Mutating a minibinder against an SOS response-associated peptidase

The target was an SOS response-associated peptidase family protein from Sphingorhabdus sp.

Here is its sequence: MTRAYRLDAPSGAIAEAFDAAHGPDPWGGGDLRPGEFAPVIVRSARTSQRVIRPMVWGYPAPNSLKPNGEVQWVPTVRNVESPFWIGNLRHVELRCLVPATAIIPTAKRKPERGDIEAPPLFAMAGIWRDLTDMPVFAIISVNDAAEQGKRSTPLILDGAQQQAWLTADWKDASKLLQPHIAGRALCA

And here is the starting minibinder: MSSYSRLLDDEDNYEAWYERRKKYKDILSSKDKNPKKDLISKAFKTLAEIPGFDEETLAKLAEEELDN

The two are predicted to dock like this:
Amino acid sequence: MTRAYRLDAPSGAIAEAFDAAHGPDPWGGGDLRPGEFAPVIVRSARTSQRVIRPMVWGYPAPNSLKPNGEVQWVPTVRNVESPFWIGNLRHVELRCLVPATAIIPTAKRKPERGDIEAPPLFAMAGIWRDLTDMPVFAIISVNDAAEQGKRSTPLILDGAQQQAWLTADWKDASKLLQPHIAGRALCA
Amino acid sequence: MSSYSRLLDDEDNYEAWYERRKKYKDILSSKDKNPKKDLISKAFKTLAEIPGFDEETLAKLAEEELDN
Repeated sequence: MTRAYRLDAPSGAIAEAFDAAHGPDPWGGGDLRPGEFAPVIVRSARTSQRVIRPMVWGYPAPNSLKPNGEVQWVPTVRNVESPFWIGNLRHVELRCLVPATAIIPTAKRKPERGDIEAPPLFAMAGIWRDLTDMPVFAIISVNDAAEQGKRSTPLILDGAQQQAWLTADWKDASKLLQPHIAGRALCA
Repeated sequence: MSSYSRLLDDEDNYEAWYERRKKYKDILSSKDKNPKKDLISKAFKTLAEIPGFDEETLAKLAEEELDN
């Protein structure tokens, strides 16, 4: 299960890479973990314009507040057939793109800032909800076919797949849920 | 469209989105558990407006996603 990713690009670079409008988002780069606000790309149903919006990574669960004061979020969609997700997935307007520059393995230390030279931006598939004025998102996971479902990775979309994810009915969008080679970044 | 999905009426208003970010980032990072508990409870109640399900059922489904 993906528990961290890196987005080492400012909002302007993200906007340009995905042909999205942006506002005064102070995002300048960094690592993301569940419960943190991250830049997310949604498609406006009114204008058909892609826009960048800050959303919390993870869906809430009741009684998820741990004794130490931390909240346990549900950050990834593992079973797209779960009743927890399927209604969200069916609503095209509640799909999003999650820009990233790296996927960080759970048990590993993250690279230092200078370790990755200008990595390409890529997009993971996501869904979102506005939960009583708090927007949240989750990242779609797929099983790695080479590992026979032993490892799950984020669903990474190329440009045509990004458009389909944002616009197609669920019947067609669900066909994008195919295993990929280790979730490597390809291109925006 | 349905009570299942809540769309933001003001999708072009970046200031409103950044005020929400500031507000909820402060609550979520606070040491005070009561505002966090209230926020999470209210957010999950909104999520549980999914027709045909109650909060207990959705809570169990959420736990299954965490354990997979």

All structures and binding outcomes here were predicted by computer, not measured.

We began with E11S+I40M+L66G, and the predicted consequence was essentially preserved binding. In the binder's third helix, M40 kept isoleucine's contacts with target V71 and W73 and also reached P60. Binder S11 gave up a hydrogen bond to target S44, while G66 traded leucine's packing against target Q72 and V74 for a backbone hydrogen bond to R3. These changes may have been minor or may have cancelled. The starting design remained the running best.

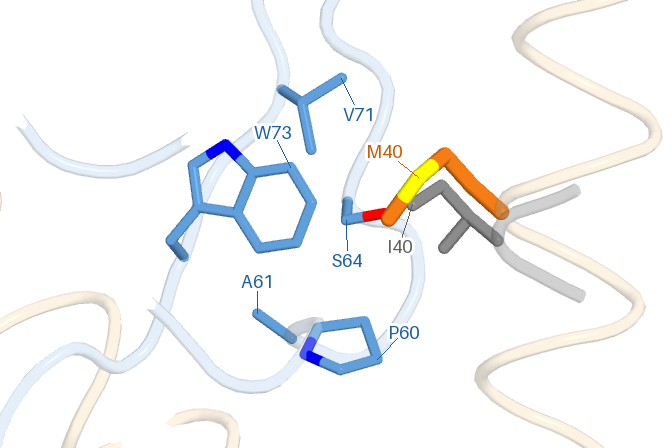
Binder mutation I40M near target P60, V71 and W73, with the old side chain gray, the new one orange and target residues blue. Only one of the repeated predictions is pictured each time, with dashes for its possible hydrogen bonds; the text goes by what most predictions agree on, which may be fewer bonds.

For K33H+I40L+F44M, predicted binding was about equal to that of the running best. All three sat in the third helix. H33 stayed against target G69 but lost a hydrogen bond to the P67 backbone. Binder L40 still met target V71 and W73, adding L65, and binder M44 covered target P60, A61 and P62 as phenylalanine had. These nonpolar patches seemed to accept more than one hydrophobic shape. The variant was not kept.

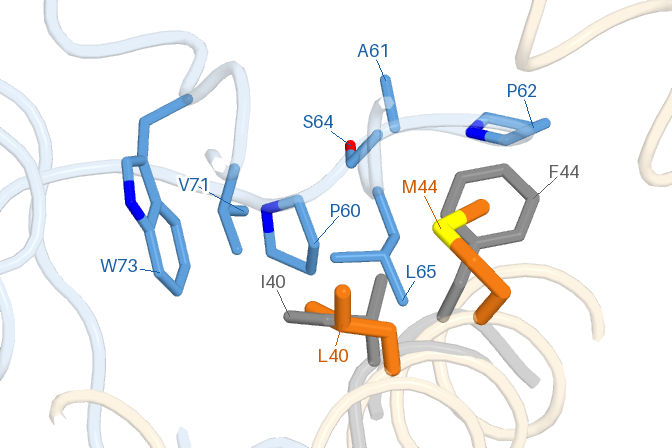
Binder mutations I40L+F44M beside target P60, A61, P62, V71 and W73.

Here's what Y24K+A43W+F44I did to this binder: it lowered predicted affinity. In the second helix, K24 lost tyrosine's packing against target F37 and D133. In the third, I44 kept its contacts, and W43 reached beyond alanine's partner, target L131, to P60, W73 and M134. So a larger side chain with more neighbors did not guarantee a better design. Losing the tyrosine ring or crowding in a tryptophan could each have been responsible, and the variant was dropped.

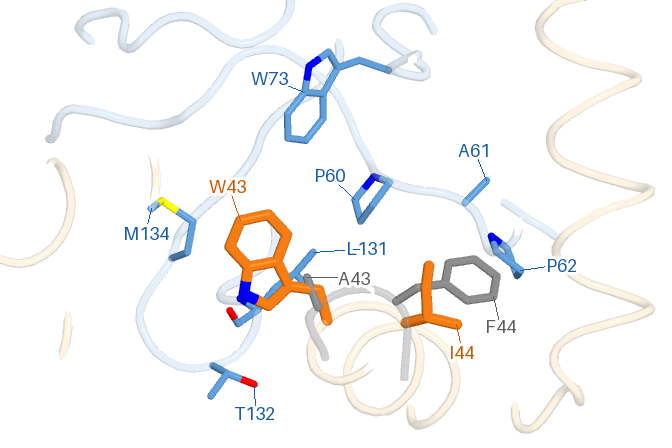
Binder mutations A43W+F44I among target P60, P62, W73, L131 and M134.

The predicted consequence of L28F+I40S+E65D was greatly weakened binding. The variant could not be placed reliably on the target, so we have only the old contacts to go on. Binder L28 had rested against target V56 and W73, and binder I40 against target V71 and W73. In the fourth helix, E65 had hydrogen-bonded to target W85 and the backbone of R78 and N79. Added bulk at 28, lost hydrophobic surface at 40 or shorter reach at 65 might each have hurt. The starting design stayed.

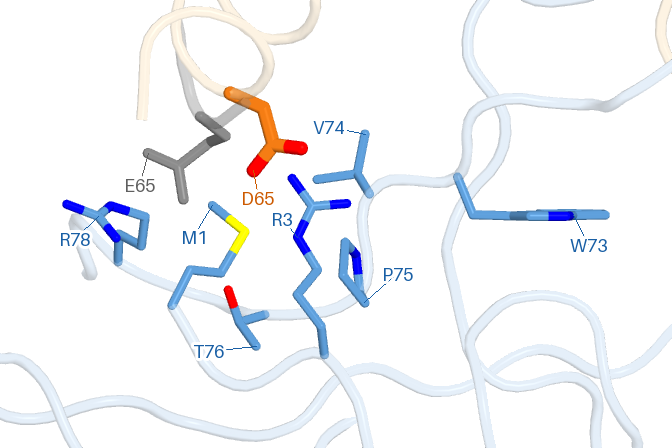
Binder mutation E65D near target V74, T76 and R78, with the variant laid onto the earlier design's pose.

For Y18A+K37D+S41D, predicted binding was better than that of the running best. In the third helix, K37 had leaned on target L65, whereas D37 formed a salt bridge with target K66 and a backbone hydrogen bond to N63. Binder D41 only grazed that asparagine. In the second helix, A18 gave up tyrosine's contacts with target P24, P26 and P54. Replacing a positive charge with a negative one near a lysine could have helped, but no mutation was tested alone. All three were carried forward as the new running best.

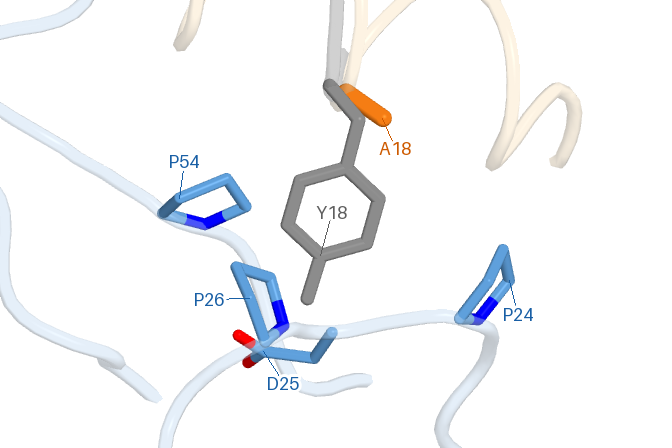
Binder mutation Y18A beside target P24, D25, P26 and P54.

Here's what K33T did to this binder: it left predicted affinity about unchanged. In the running best, this third-helix lysine only brushed target G69, and threonine made no lasting contact at all. There was apparently little to lose at this edge of the interface, and K33 stayed.

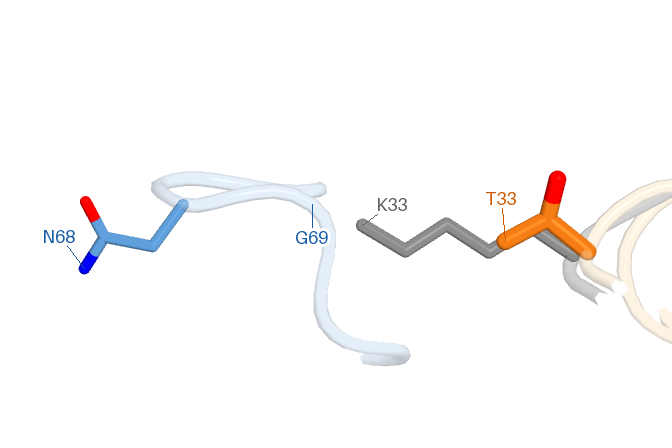
Binder mutation K33T near target N68 and G69.

The predicted consequence of Y24S was weakened binding. From the second helix, the tyrosine had lain against target F37, D133 and M134 and hydrogen-bonded to D133. Serine kept only the M134 contact. A small polar side chain probably could not cover the nonpolar surface between the target's phenylalanine and methionine, which fits the earlier loss of F37 contact with lysine. Y24 was retained.

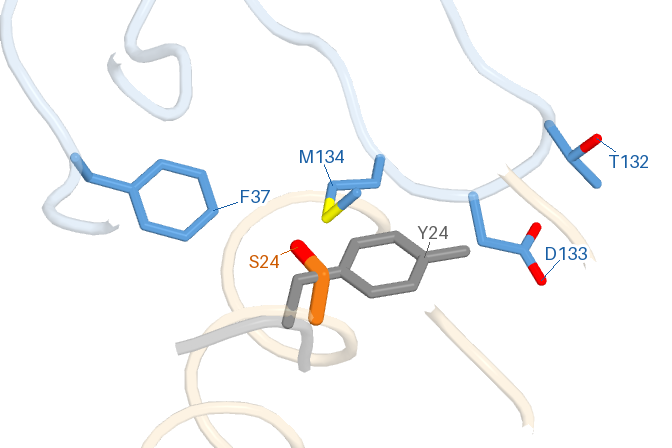
Binder mutation Y24S beside target F37, D133 and M134.

For L28Y, predicted binding was far worse than that of the running best. Leucine in the second helix had nestled against target V56 and W73, but tyrosine found no stable partner, and contacts shifted as far away as the binder's first helix. The site seemed to suit a compact aliphatic side chain better than a rigid ring. That also made L28F a plausible suspect in the earlier triple mutation. L28 stayed.

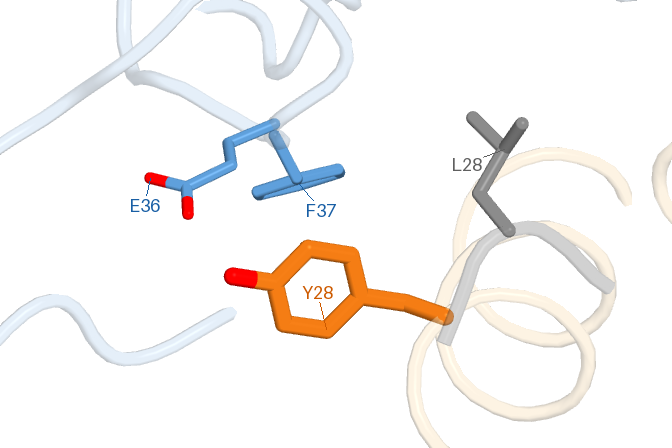
Binder mutation L28Y near target E36 and F37, with the old binder laid onto the new pose.

Here's what P51N did to this binder: it raised predicted affinity. The proline, at the end of the third helix, had made no consistent target contact, and asparagine only skimmed target P83 and F84, which hardly explains the gain. Elsewhere, binder A43 and F44 picked up target P60, and binder R20 formed a salt bridge with target D130, while some first-helix contacts disappeared. Perhaps removing proline's backbone constraint let the helix settle differently. N51 joined the running best.

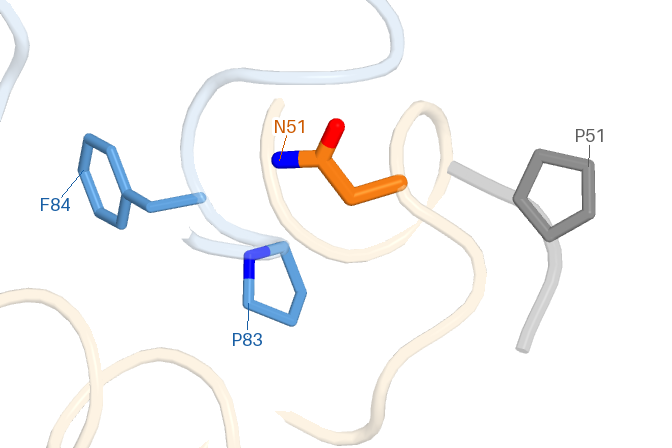
Binder mutation P51N near target P83 and F84, with the old binder laid onto the new pose.

The predicted consequence of K25E was roughly preserved binding. Both side chains lay against target F37 from the second helix, presumably through their methylene groups, so the charge at the tip seemed unimportant. The salt bridge between binder R20 and target D130 vanished without evident cost. K25 was retained.

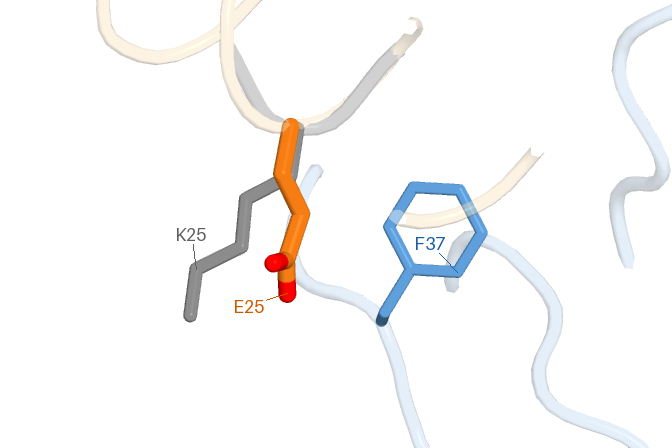
Binder mutation K25E beside target F37.

For S3Y+L28H+D37Q, predicted binding fell far below that of the running best. In the first helix, Y3 gained packing and a hydrogen bond with target D130, where serine had had no regular partner. But binder H28 lost target V56 and W73, and binder Q37 lost the links to target N63 and K66. Given what L28Y had done alone, another ring at 28 was the likeliest cause, although the other mutations could have contributed. None was kept.

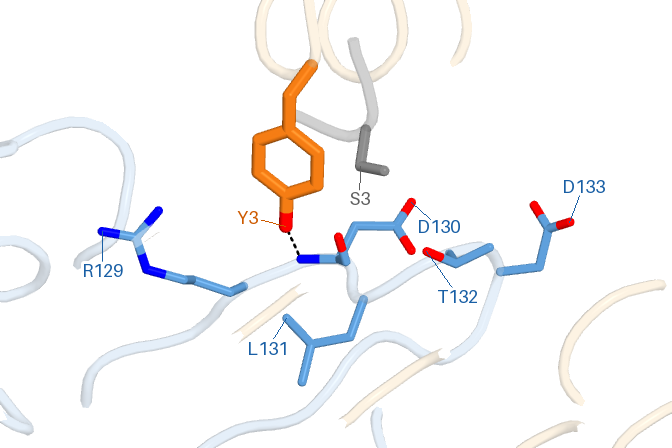
Binder mutation S3Y near target R129, D130 and L131.

Here's what E11D+D41K+N68Q did to this binder: it kept predicted affinity about the same. In the loop after the first helix, D11 formed a salt bridge with target R53 in place of a backbone hydrogen bond. Binder K41 lost a faint contact with target N63, and the terminal Q68 settled against target R78. The bridge between binder D37 and target K66 also disappeared, which cautions us against crediting it alone for the earlier improvement. The running best was unchanged.

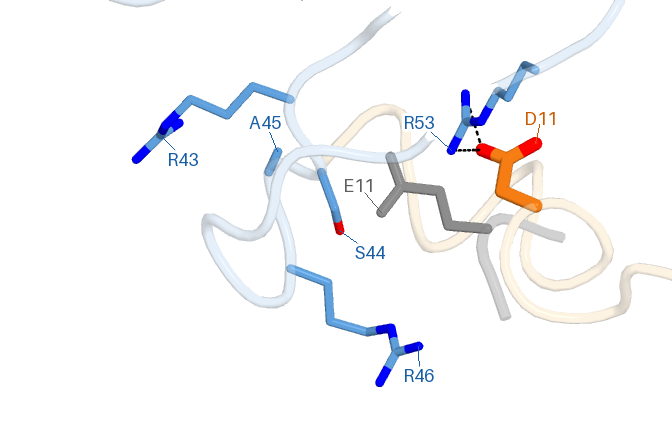
Binder mutation E11D near target S44, R46 and R53.

The predicted consequence of Y14G+Y24I+I40V was largely preserved binding. In the second helix, G14 gave up tyrosine's hold on target H22, while I24 lost target D133 but still met F37 and M134. Binder V40 kept target V71 and W73 and added P60. Isoleucine thus maintained the F37 contact that serine and lysine had lost, suggesting that position 24 needed hydrophobic bulk more than an aromatic ring. The variant was not carried forward.

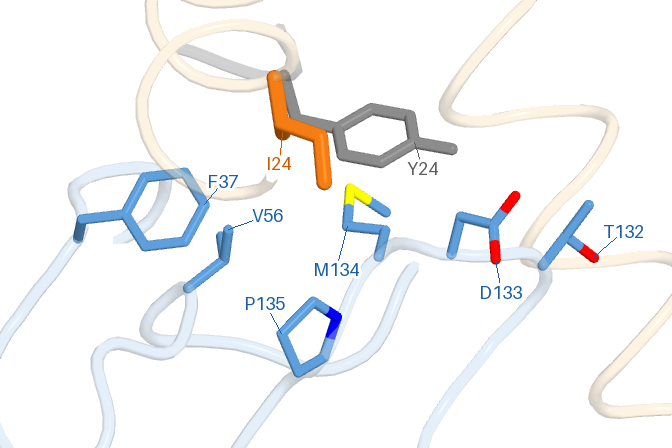
Binder mutation Y24I among target F37, V56, D133 and M134.

For E11R, predicted binding was about level with that of the running best. This loop residue kept its backbone hydrogen bond to target R53, while the arginine reached target V42 and hydrogen-bonded to the R43 backbone. The extra contacts brought no clear benefit. With serine and aspartate also tolerated in combinations, the position looked permissive, and E11 stayed.

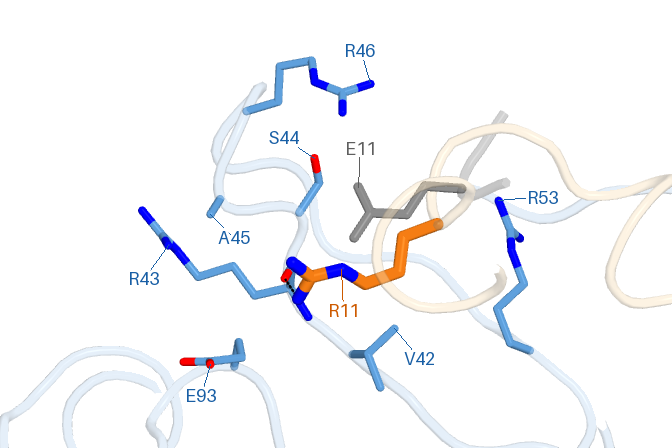
Binder mutation E11R near target V42, R43 and R53.

Here's what N13L+L39Y+T46N did to this binder: it lowered predicted affinity. Loop residue L13 lost only a glancing contact with target R53. In the third helix, Y39 kept target M134 and added a hydrogen bond to the D133 backbone, while N46 hydrogen-bonded to target T132 but lost threonine's packing against L131. New polar bonds may not have repaid lost nonpolar contact, though second-helix contacts shifted too and the cause was not isolated. The variant was dropped.

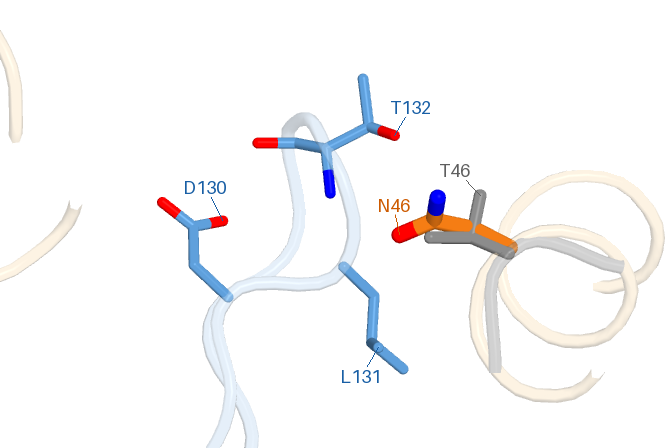
Binder mutation T46N beside target D130, L131 and T132.

The predicted consequence of E63K was essentially preserved binding. In the fourth helix, lysine rested against target L65 just as glutamate had. An uncharged partner would have little reason to prefer either charge, and E63 was retained.

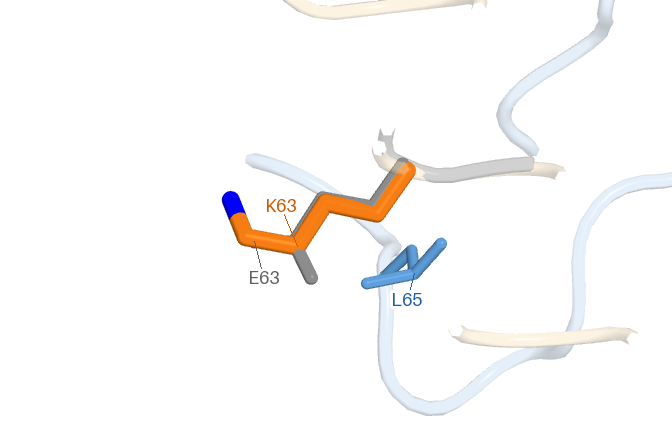
Binder mutation E63K beside target L65.

For N68Q alone, predicted binding roughly matched that of the running best. The longer amide turned a passing touch with target R78 into a packing contact. That seemed to be worth little, perhaps because chain ends tend to be mobile, and N68 stayed.

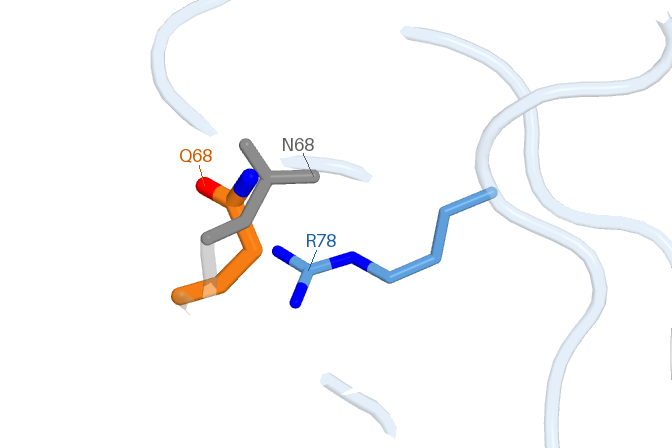
Binder mutation N68Q beside target R78.

Here's what Y14G alone did to this binder: it left predicted affinity about where it was. The second-helix tyrosine had lain against target H22, G23 and R53 and hydrogen-bonded to the H22 backbone. Glycine merely grazed target P24, D25 and R53. The contacts do not explain why removing a whole ring cost so little. Y14 was retained.

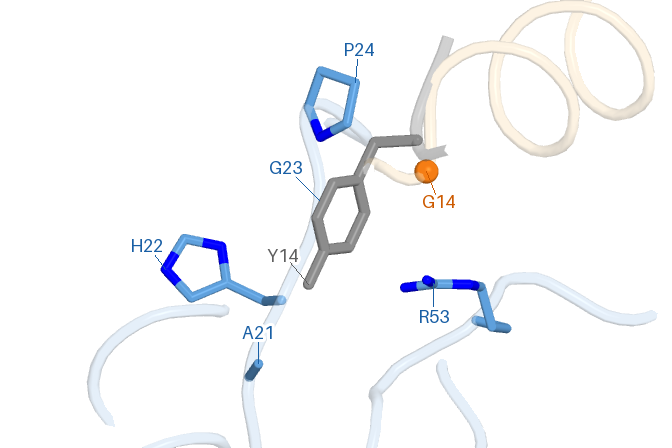
Binder mutation Y14G near target H22, G23, P24 and R53.

The overall best design therefore carried Y18A+K37D+S41D+P51N. Its interface was modelled with confidence, and its predicted binding was far better than that of the starting design.

Here is its sequence: MSSYSRLLDDEDNYEAWAERRKKYKDILSSKDKNPKDDLIDKAFKTLAEINGFDEETLAKLAEEELDN

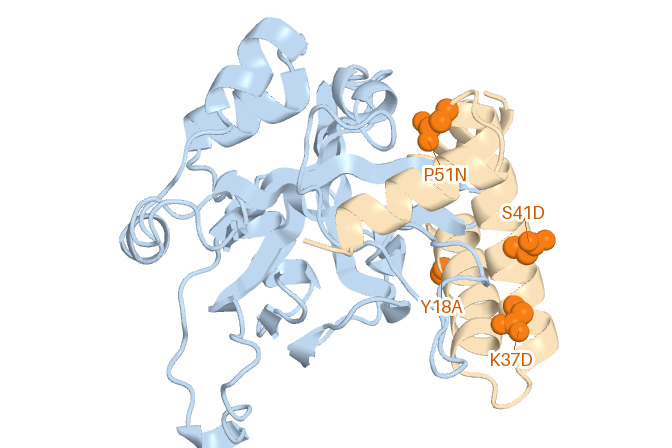
The final complex, with the target pale blue, the binder pale orange and side chains that differ from the start as orange spheres.

So what did this target want from a binder? The predictions mostly favored well-fitted hydrophobic side chains on the second and third helices. The clearest case was leucine at binder position 28, against target V56 and W73. Position 24 favored tyrosine or isoleucine, large enough to span target F37 and M134. Position 40 accepted isoleucine, leucine, methionine or valine against target V71 and W73, and position 44 accepted phenylalanine or methionine over target P60 to P62. Binder W17, L47 and E65 also made extensive contacts, as did the fourth helix around target F84, but their individual importance was untested.

Around that core, the predictions favored asparagine over proline at binder position 51, and alanine at 18 with aspartates at 37 and 41 as a set. They were largely indifferent to the mutations tried at 11, 14, 25, 33, 63 and 68. They argued against rings at 28 and a small polar residue at 24. Less certainly, because these came only in combinations, they also argued against serine at 40, tryptophan at 43, aspartate at 65, and tyrosine at 39 with asparagine at 46.